# Designing a minibinder against a Corynebacterium HNH endonuclease

A strand tyrosine, flanked by a lysine and a histidine, marked the modelled binding site on the NUMOD4 motif-containing HNH endonuclease of an unclassified Corynebacterium. Every structure and binding outcome described here was computed, and none was measured.

Target sequence: MAVSHISNQEVWKQIAGYEGLYEVSNRGRVRSLDRVAANGRKFKGKVLRTVTNHNGHIRVMLHKDRKPKYHWVHRLVLEAFVGPRPENYDACHNNGIPDDNRPENLRWDTRSANAKDRVLHGNHYNYEKEKCPRGHLLVQPNLKPADYKRGWRNCLACARAKNTIYSRPGLKDDFQRIADARYEAIMNR

Starting 63-residue binder: MPDDLTDAEIEARARRIQARVDANLSSADGVELTDDELAIIVADAERTGGSPDLYDIDRELMA

Backbone model:
Amino acid sequence: MAVSHISNQEVWKQIAGYEGLYEVSNRGRVRSLDRVAANGRKFKGKVLRTVTNHNGHIRVMLHKDRKPKYHWVHRLVLEAFVGPRPENYDACHNNGIPDDNRPENLRWDTRSANAKDRVLHGNHYNYEKEKCPRGHLLVQPNLKPADYKRGWRNCLACARAKNTIYSRPGLKDDFQRIADARYEAIMNR
Amino acid sequence: MPDDLTDAEIEARARRIQARVDANLSSADGVELTDDELAIIVADAERTGGSPDLYDIDRELMA
Repeated sequence: MAVSHISNQEVWKQIAGYEGLYEVSNRGRVRSLDRVAANGRKFKGKVLRTVTNHNGHIRVMLHKDRKPKYHWVHRLVLEAFVGPRPENYDACHNNGIPDDNRPENLRWDTRSANAKDRVLHGNHYNYEKEKCPRGHLLVQPNLKPADYKRGWRNCLACARAKNTIYSRPGLKDDFQRIADARYEAIMNR
Repeated sequence: MPDDLTDAEIEARARRIQARVDANLSSADGVELTDDELAIIVADAERTGGSPDLYDIDRELMA
């Protein structure tokens, strides 16, 4: 049956800004296209492997004009199959599964709705247990205020330790110790 | 050049680069790497065998 045949096929669409270079599919895959380099070398297109971050989100590196950029795969899918991002909206997973990047599982929604969904799902990632690379909890009061208001969770202790080392370079090898001390001071207020 | 770094230094720098990327991808239309950052990511991929498609494209483009 023609409809069943069509619904089973993977559909590929070009990625805006990467026309002729990369495409994204309705199964959440990204591929490079066949191309010929300036020196005449031929490059066969292939489905790219992706990187899963600690939160389960899938990112991919795309190259254009020798400029590498990381992108969220779910944003690429939404932009290709649904439309451009509305101002102040984030790409969201309807079922809360961050590697399920089929367009029917994705939506554009406000930043506050996205943050609320991540707290409600609590499934693979607990924001209250998330730690920076130095082992400090990414919870208040250890969140940089300006970054937190924009929806970013960055370690305040490490930021303060970096400022200390910037003004006193002889302490560079003590970064972990200084950052731990800042963290304890922040968390014991 | 990553050739001057130990495996531990490469891993630590790659982790910081990827943490910066993850922290900023939701608010940006892609996060560009500098040439130095790309060299670290490629060296880390070569060291661990991780993300070979990403690495393979970089090697092809760099040749």

That tyrosine, target Tyr70, lay against binder Val21, Leu25, Leu33 and Leu54. Each round made two changes to the parent, the best binder so far, so outcomes belonged to the pair.

## Round 1

With p.Glu32Ala and p.Pro52Phe, the binder ranked far lower. Loop residue Glu32 had rested against target Lys67 and Lys69, whereas alanine reached only Lys69. Phe52, like proline, merely grazed target Arg49. Removing an acid beside two lysines may have been costly, despite a new hydrogen bond from binder Asp22 to target His54.

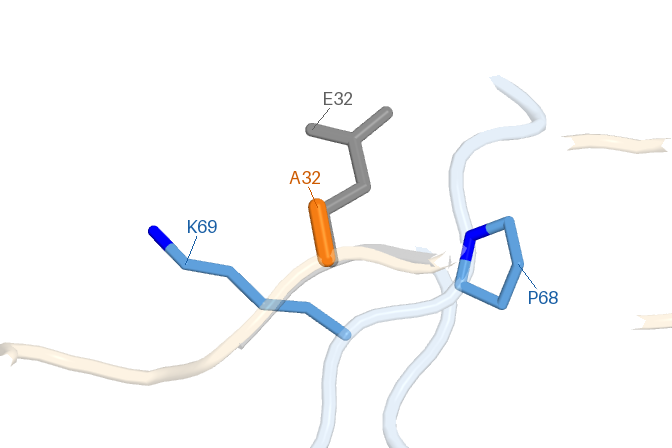
The p.Glu32Ala change, with the old side chain gray, the new one orange, and target Pro68 and Lys69 blue. Each close-up shows one of several predicted models, with close polar atoms joined by dashes; a bond that most other predictions lack is treated as absent in the text.

## Round 2

The p.Glu32Gln and p.Ala63Asn variant was predicted to bind more weakly. Gln32 kept both lysine contacts, while Asn63 lost alanine's faint touch on target Asn39 and Arg41. Charge at binder position 32 may therefore have mattered alongside reach.

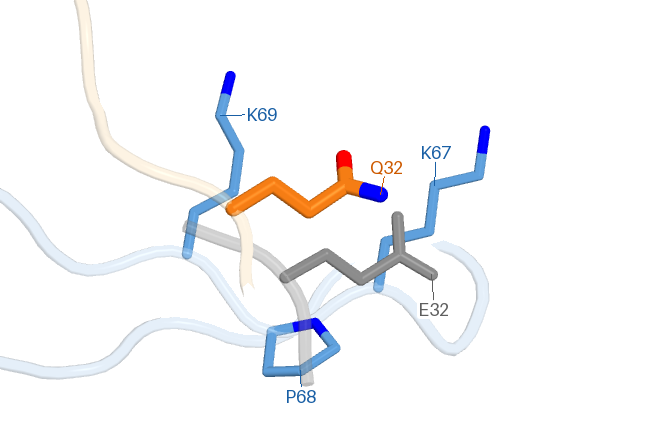
The p.Glu32Gln change beside target Lys67, Pro68 and Lys69.

## Round 3

Combining p.Leu25Trp and p.Leu33Phe gave much worse predicted binding. Leu25, in helix 1, had nestled among target Arg59, Tyr70, His71 and Trp72, and loop residue Leu33 had met target Pro68 and Tyr70. No reliable pose emerged; the larger rings possibly overcrowded this surface.

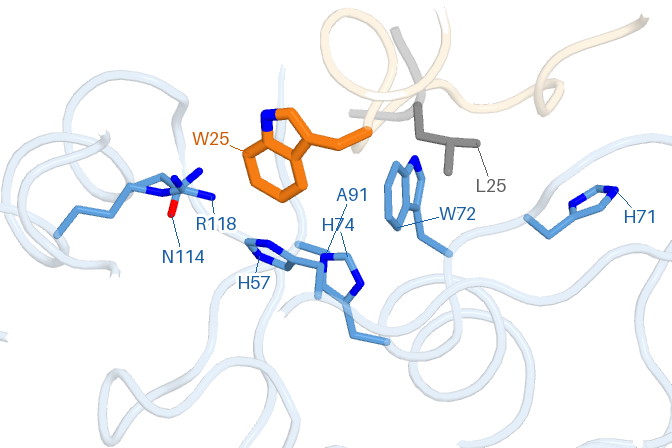
The p.Leu25Trp change with target His57, His71 and Trp72.

## Round 4

The changes p.Leu25Asp and p.Ser27Trp ranked far lower. In a shifted pose, Asp25 hydrogen-bonded to target Asn53, Asn55 and His57, keeping only Trp72 of leucine's partners. Trp27 leaned on target Arg111. These contacts apparently could not replace leucine's hydrophobic packing.

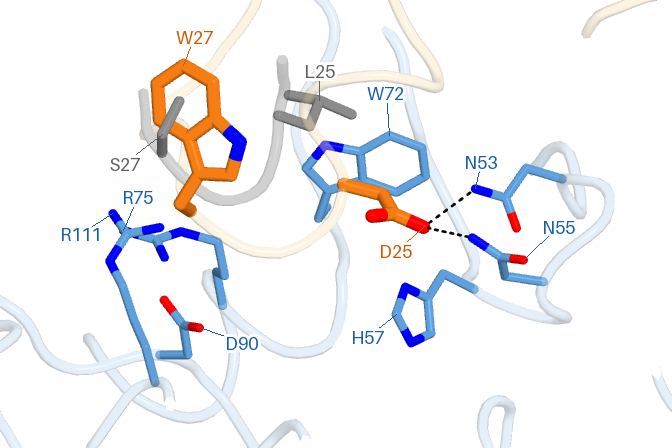
The p.Leu25Asp and p.Ser27Trp changes with target Asn53, Asn55, His57, Trp72 and Arg111.

## Round 5

Carrying p.Gln18Phe and p.Val31Pro, the binder was predicted to bind far more weakly. Gln18 had only brushed target Arg59, but loop residue Val31 had shared a backbone hydrogen bond with target Tyr70. Proline, rigid and lacking an amide hydrogen, may have disrupted that pairing, though no dependable pose showed this.

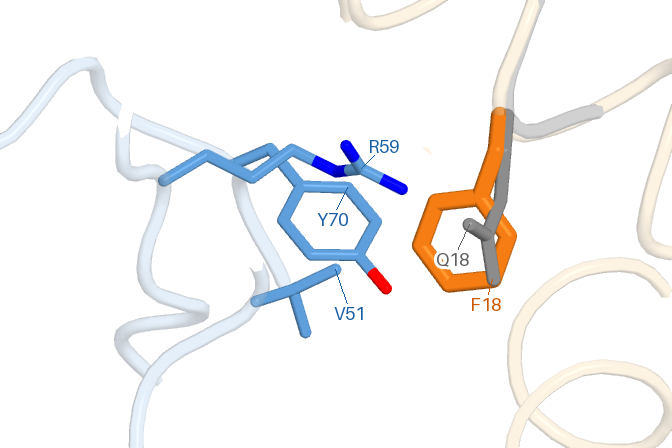
The p.Gln18Phe change laid onto the parent's pose, with target Val51, Arg59 and Tyr70.

## Round 6

Pairing p.Asp22Ser with p.Leu61Phe lowered the ranking sharply. Ser22, in helix 1, hydrogen-bonded to target Asn53 but lost aspartate's salt bridge to target Arg59. The pose moved, and binder residue 61 left target His63 for Ala37. The missing charge pair plausibly contributed.

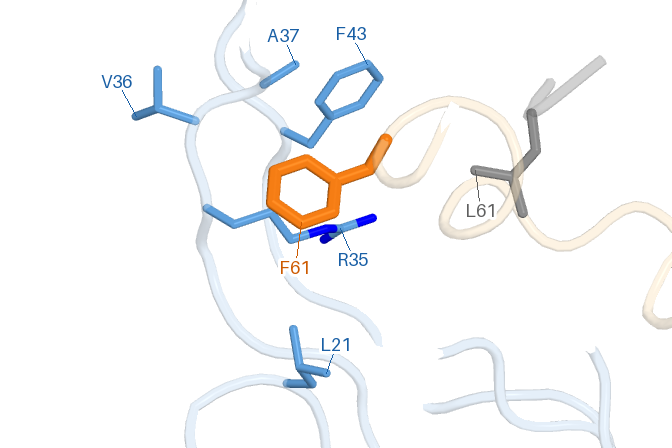
The p.Leu61Phe change near target Arg35, Ala37 and Phe43.

## Round 7

The p.Gln18Asp and p.Val21Thr design was predicted to bind much worse. Asp18 met target Asn53 and His54, and Thr21 hydrogen-bonded to target Arg59. The binder shifted, however, and its Leu25 lost target Arg59, Tyr70 and His71, which probably outweighed the polar gains.

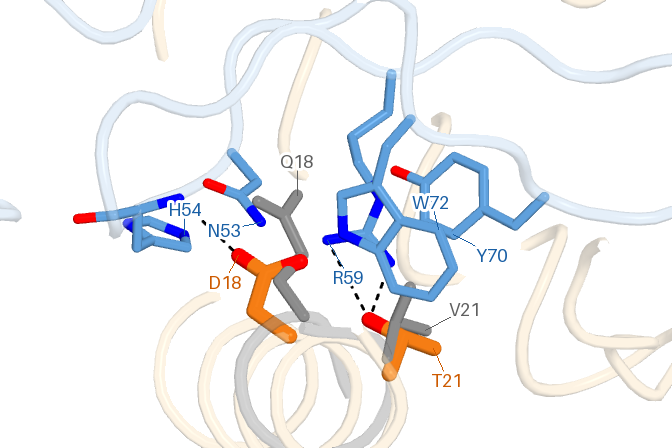
The p.Gln18Asp and p.Val21Thr changes with target Asn53, His54, Arg59 and Tyr70.

## Round 8

Together, p.Asp22Ser and p.Asp29Leu ranked far lower. Leucine removed a loop acid that had sat near the like-charged target Glu79, but serine again removed the acid paired with target Arg59. Without a trustworthy pose, the cause stayed uncertain.

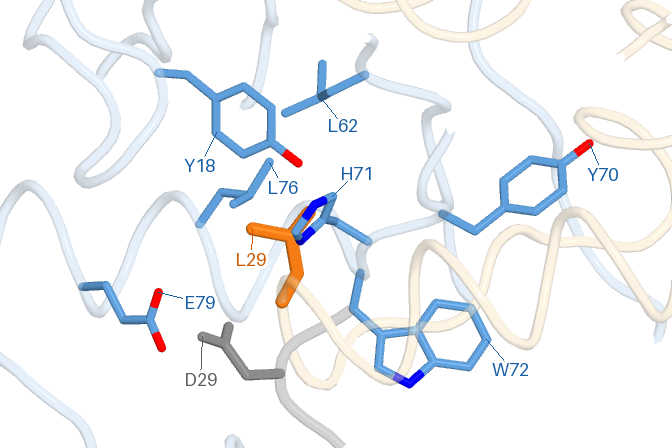
The p.Asp29Leu change laid onto the parent's pose, with target His71, Leu76 and Glu79.

## Round 9

With p.Gln18Asp and p.Ser26Asp, the binder was predicted to bind more tightly and became the parent. Asp18 formed a salt bridge with target Arg59. Asp26 kept serine's hydrogen bond to target Trp72 and added a backbone hydrogen bond with target Arg75. Acids on helix 1 seemed to suit this basic patch, although round 7 suggested that Asp18's effect depended on its companion change.

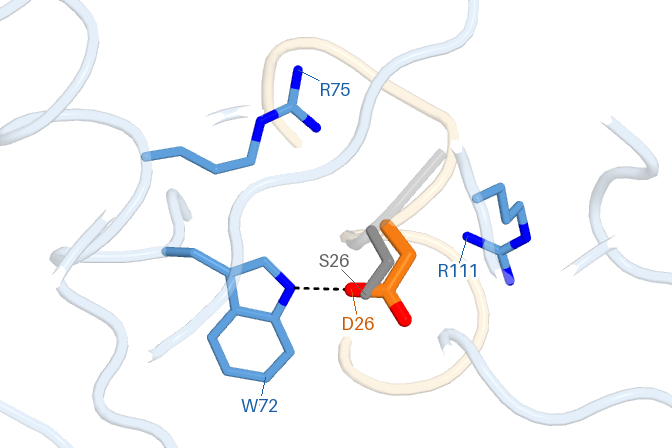
The p.Ser26Asp change with target Trp72, Arg75 and Arg111.

## Round 10

The changes p.Leu33Ile and p.Asp58Glu ranked higher, and both were carried forward. Ile33 kept the backbone bond to target Pro68 and the Tyr70 contact, and now also packed against Pro68, perhaps because its branching fitted better. In helix 3, Glu58 lost aspartate's contacts with target Tyr22, Arg35 and His63, so the contacts explained the gain only partly.

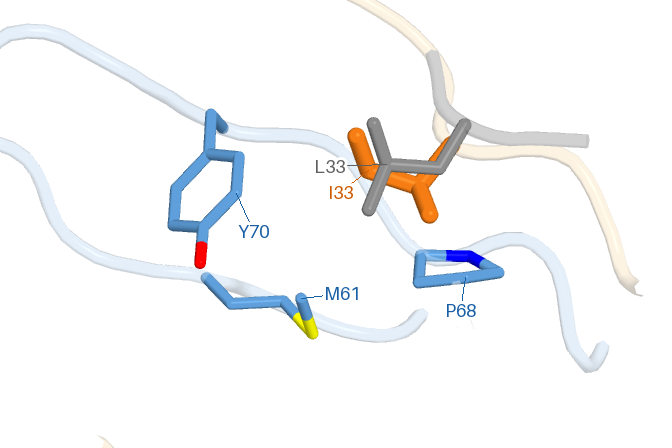
The p.Leu33Ile change with target Met61, Pro68 and Tyr70.

## Round 11

Predicted binding worsened with p.Asp29Glu and p.Pro52Ile. In this parent, Asp29 had formed a salt bridge with target Arg75; Glu29 instead made a backbone hydrogen bond with target Lys69. Ile52 held no lasting contact. The longer acid may have placed its charge less well.

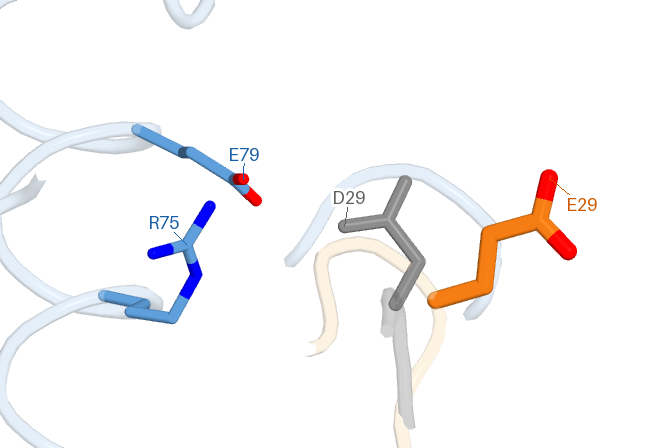
The p.Asp29Glu change beside target Arg75 and Glu79.

## Round 12

The p.Ser27Gly and p.Asp56Glu variant ranked about level with the parent, which was retained. Binder position 27 had no persistent contact either way. Glu56 lost aspartate's packing against target Lys46 and Leu48, suggesting that this contact was dispensable.

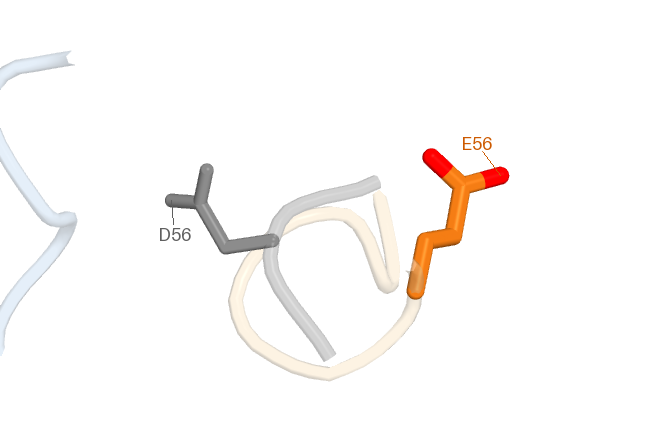
The p.Asp56Glu change, with no target residue near enough to draw.

## Round 13

Introducing p.Val31Glu and p.Tyr55Asp made predicted binding far weaker. Glu31 kept the backbone bond to target Tyr70, while residue 55 of helix 3 left target Lys46 for a hydrogen bond to Tyr22 and a salt bridge to Arg35. The pose shifted, but the contacts did not explain so large a drop.

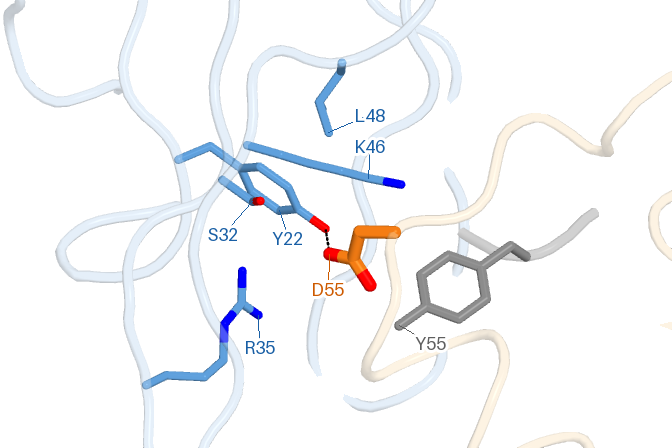
The p.Tyr55Asp change with target Tyr22, Arg35 and Lys46.

## Round 14

With p.Ile33Thr and p.Asp53Ile, the design ranked lower. The smaller, more polar Thr33 kept its backbone bond but stopped packing against target Pro68. Loop residue 53 lost its salt bridge to target Lys46 and its contact with Arg49. Either loss could have been responsible.

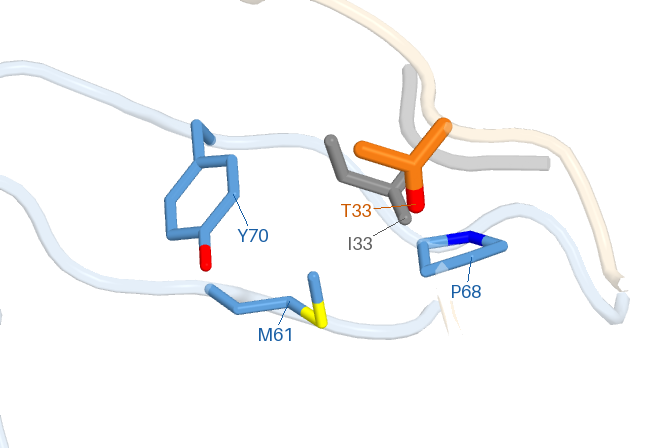
The p.Ile33Thr change with target Met61, Pro68 and Tyr70.

## Round 15

The p.Asp29Asn and p.Leu61Val binder was predicted to bind far worse. Neutral Asn29 lost the bridge to target Arg75, whereas Leu61 had only skimmed target Arg66. The pose moved, and binder Asp22 lost its hydrogen bond to target Asn53. The lost charge seemed a plausible contributor.

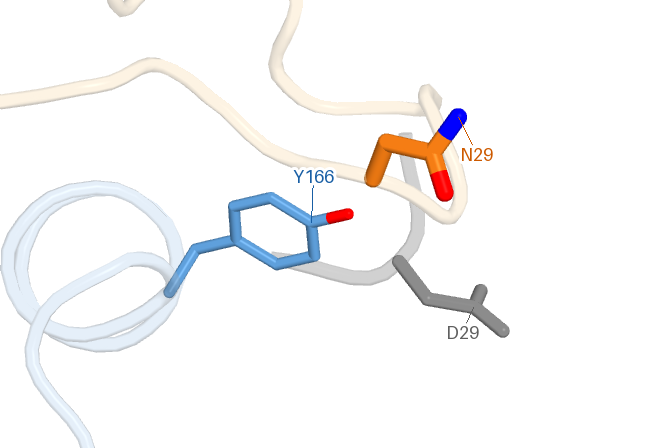
The p.Asp29Asn change with target Tyr166.

## Round 16

The pair p.Leu38Ala and p.Glu60Gln ranked lower. Ala38, in helix 2, no longer reached target Met61. Gln60, in helix 3, gave up a hydrogen bond to target Tyr22, a salt bridge to Arg35 and packing against His63. Both hydrophobic reach and charge may have counted.

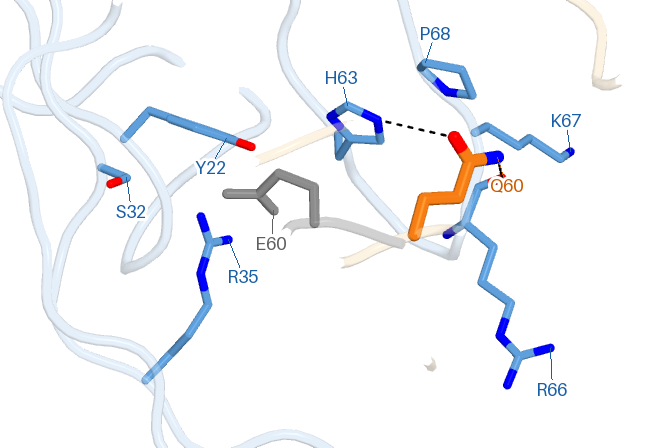
The p.Glu60Gln change with target Tyr22, Arg35 and His63.

## The resulting design and the target's preferences

The best design came from round 10. It carried p.Gln18Asp, p.Ser26Asp, p.Leu33Ile and p.Asp58Glu, ranked higher than the start, and had a confidently predicted interface.

Final sequence: MPDDLTDAEIEARARRIDARVDANLDSADGVEITDDELAIIVADAERTGGSPDLYDIERELMA

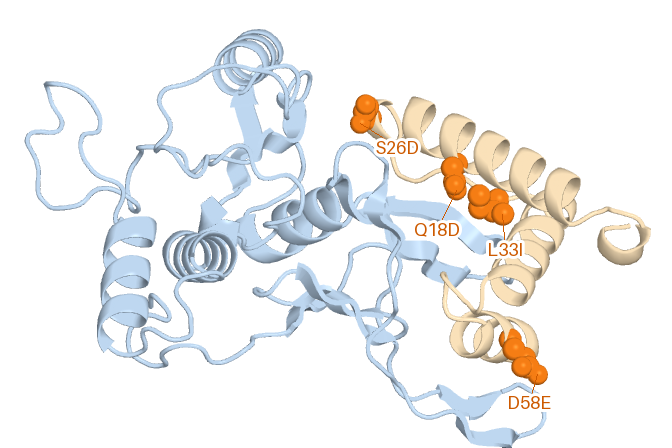
The final complex, with the target pale blue, the binder pale orange and side chains differing from the start as orange spheres.

Although no change was tested alone, the predictions favored medium-sized aliphatic side chains around target Tyr70: binder Val21, Leu25 and Ile33, with Leu38 against target Met61. Binder positions 31 and 33 also supplied backbone hydrogen bonds to the target strand.

Around that core, they favored binder acids facing basic target residues: Asp18 and Asp22 at Arg59, Asp26 and Asp29 near Arg75, Glu32 beside Lys69, Asp53 at Lys46 and Glu60 at Arg35.

They disfavored designs with bulky rings or polar side chains at binder positions 25 and 33, proline at 31, or neutral replacements for the interface acids. New polar contacts that came with a shifted pose also ranked poorly, so the favored approach was to add complementary charge while leaving the packing around target Tyr70 intact.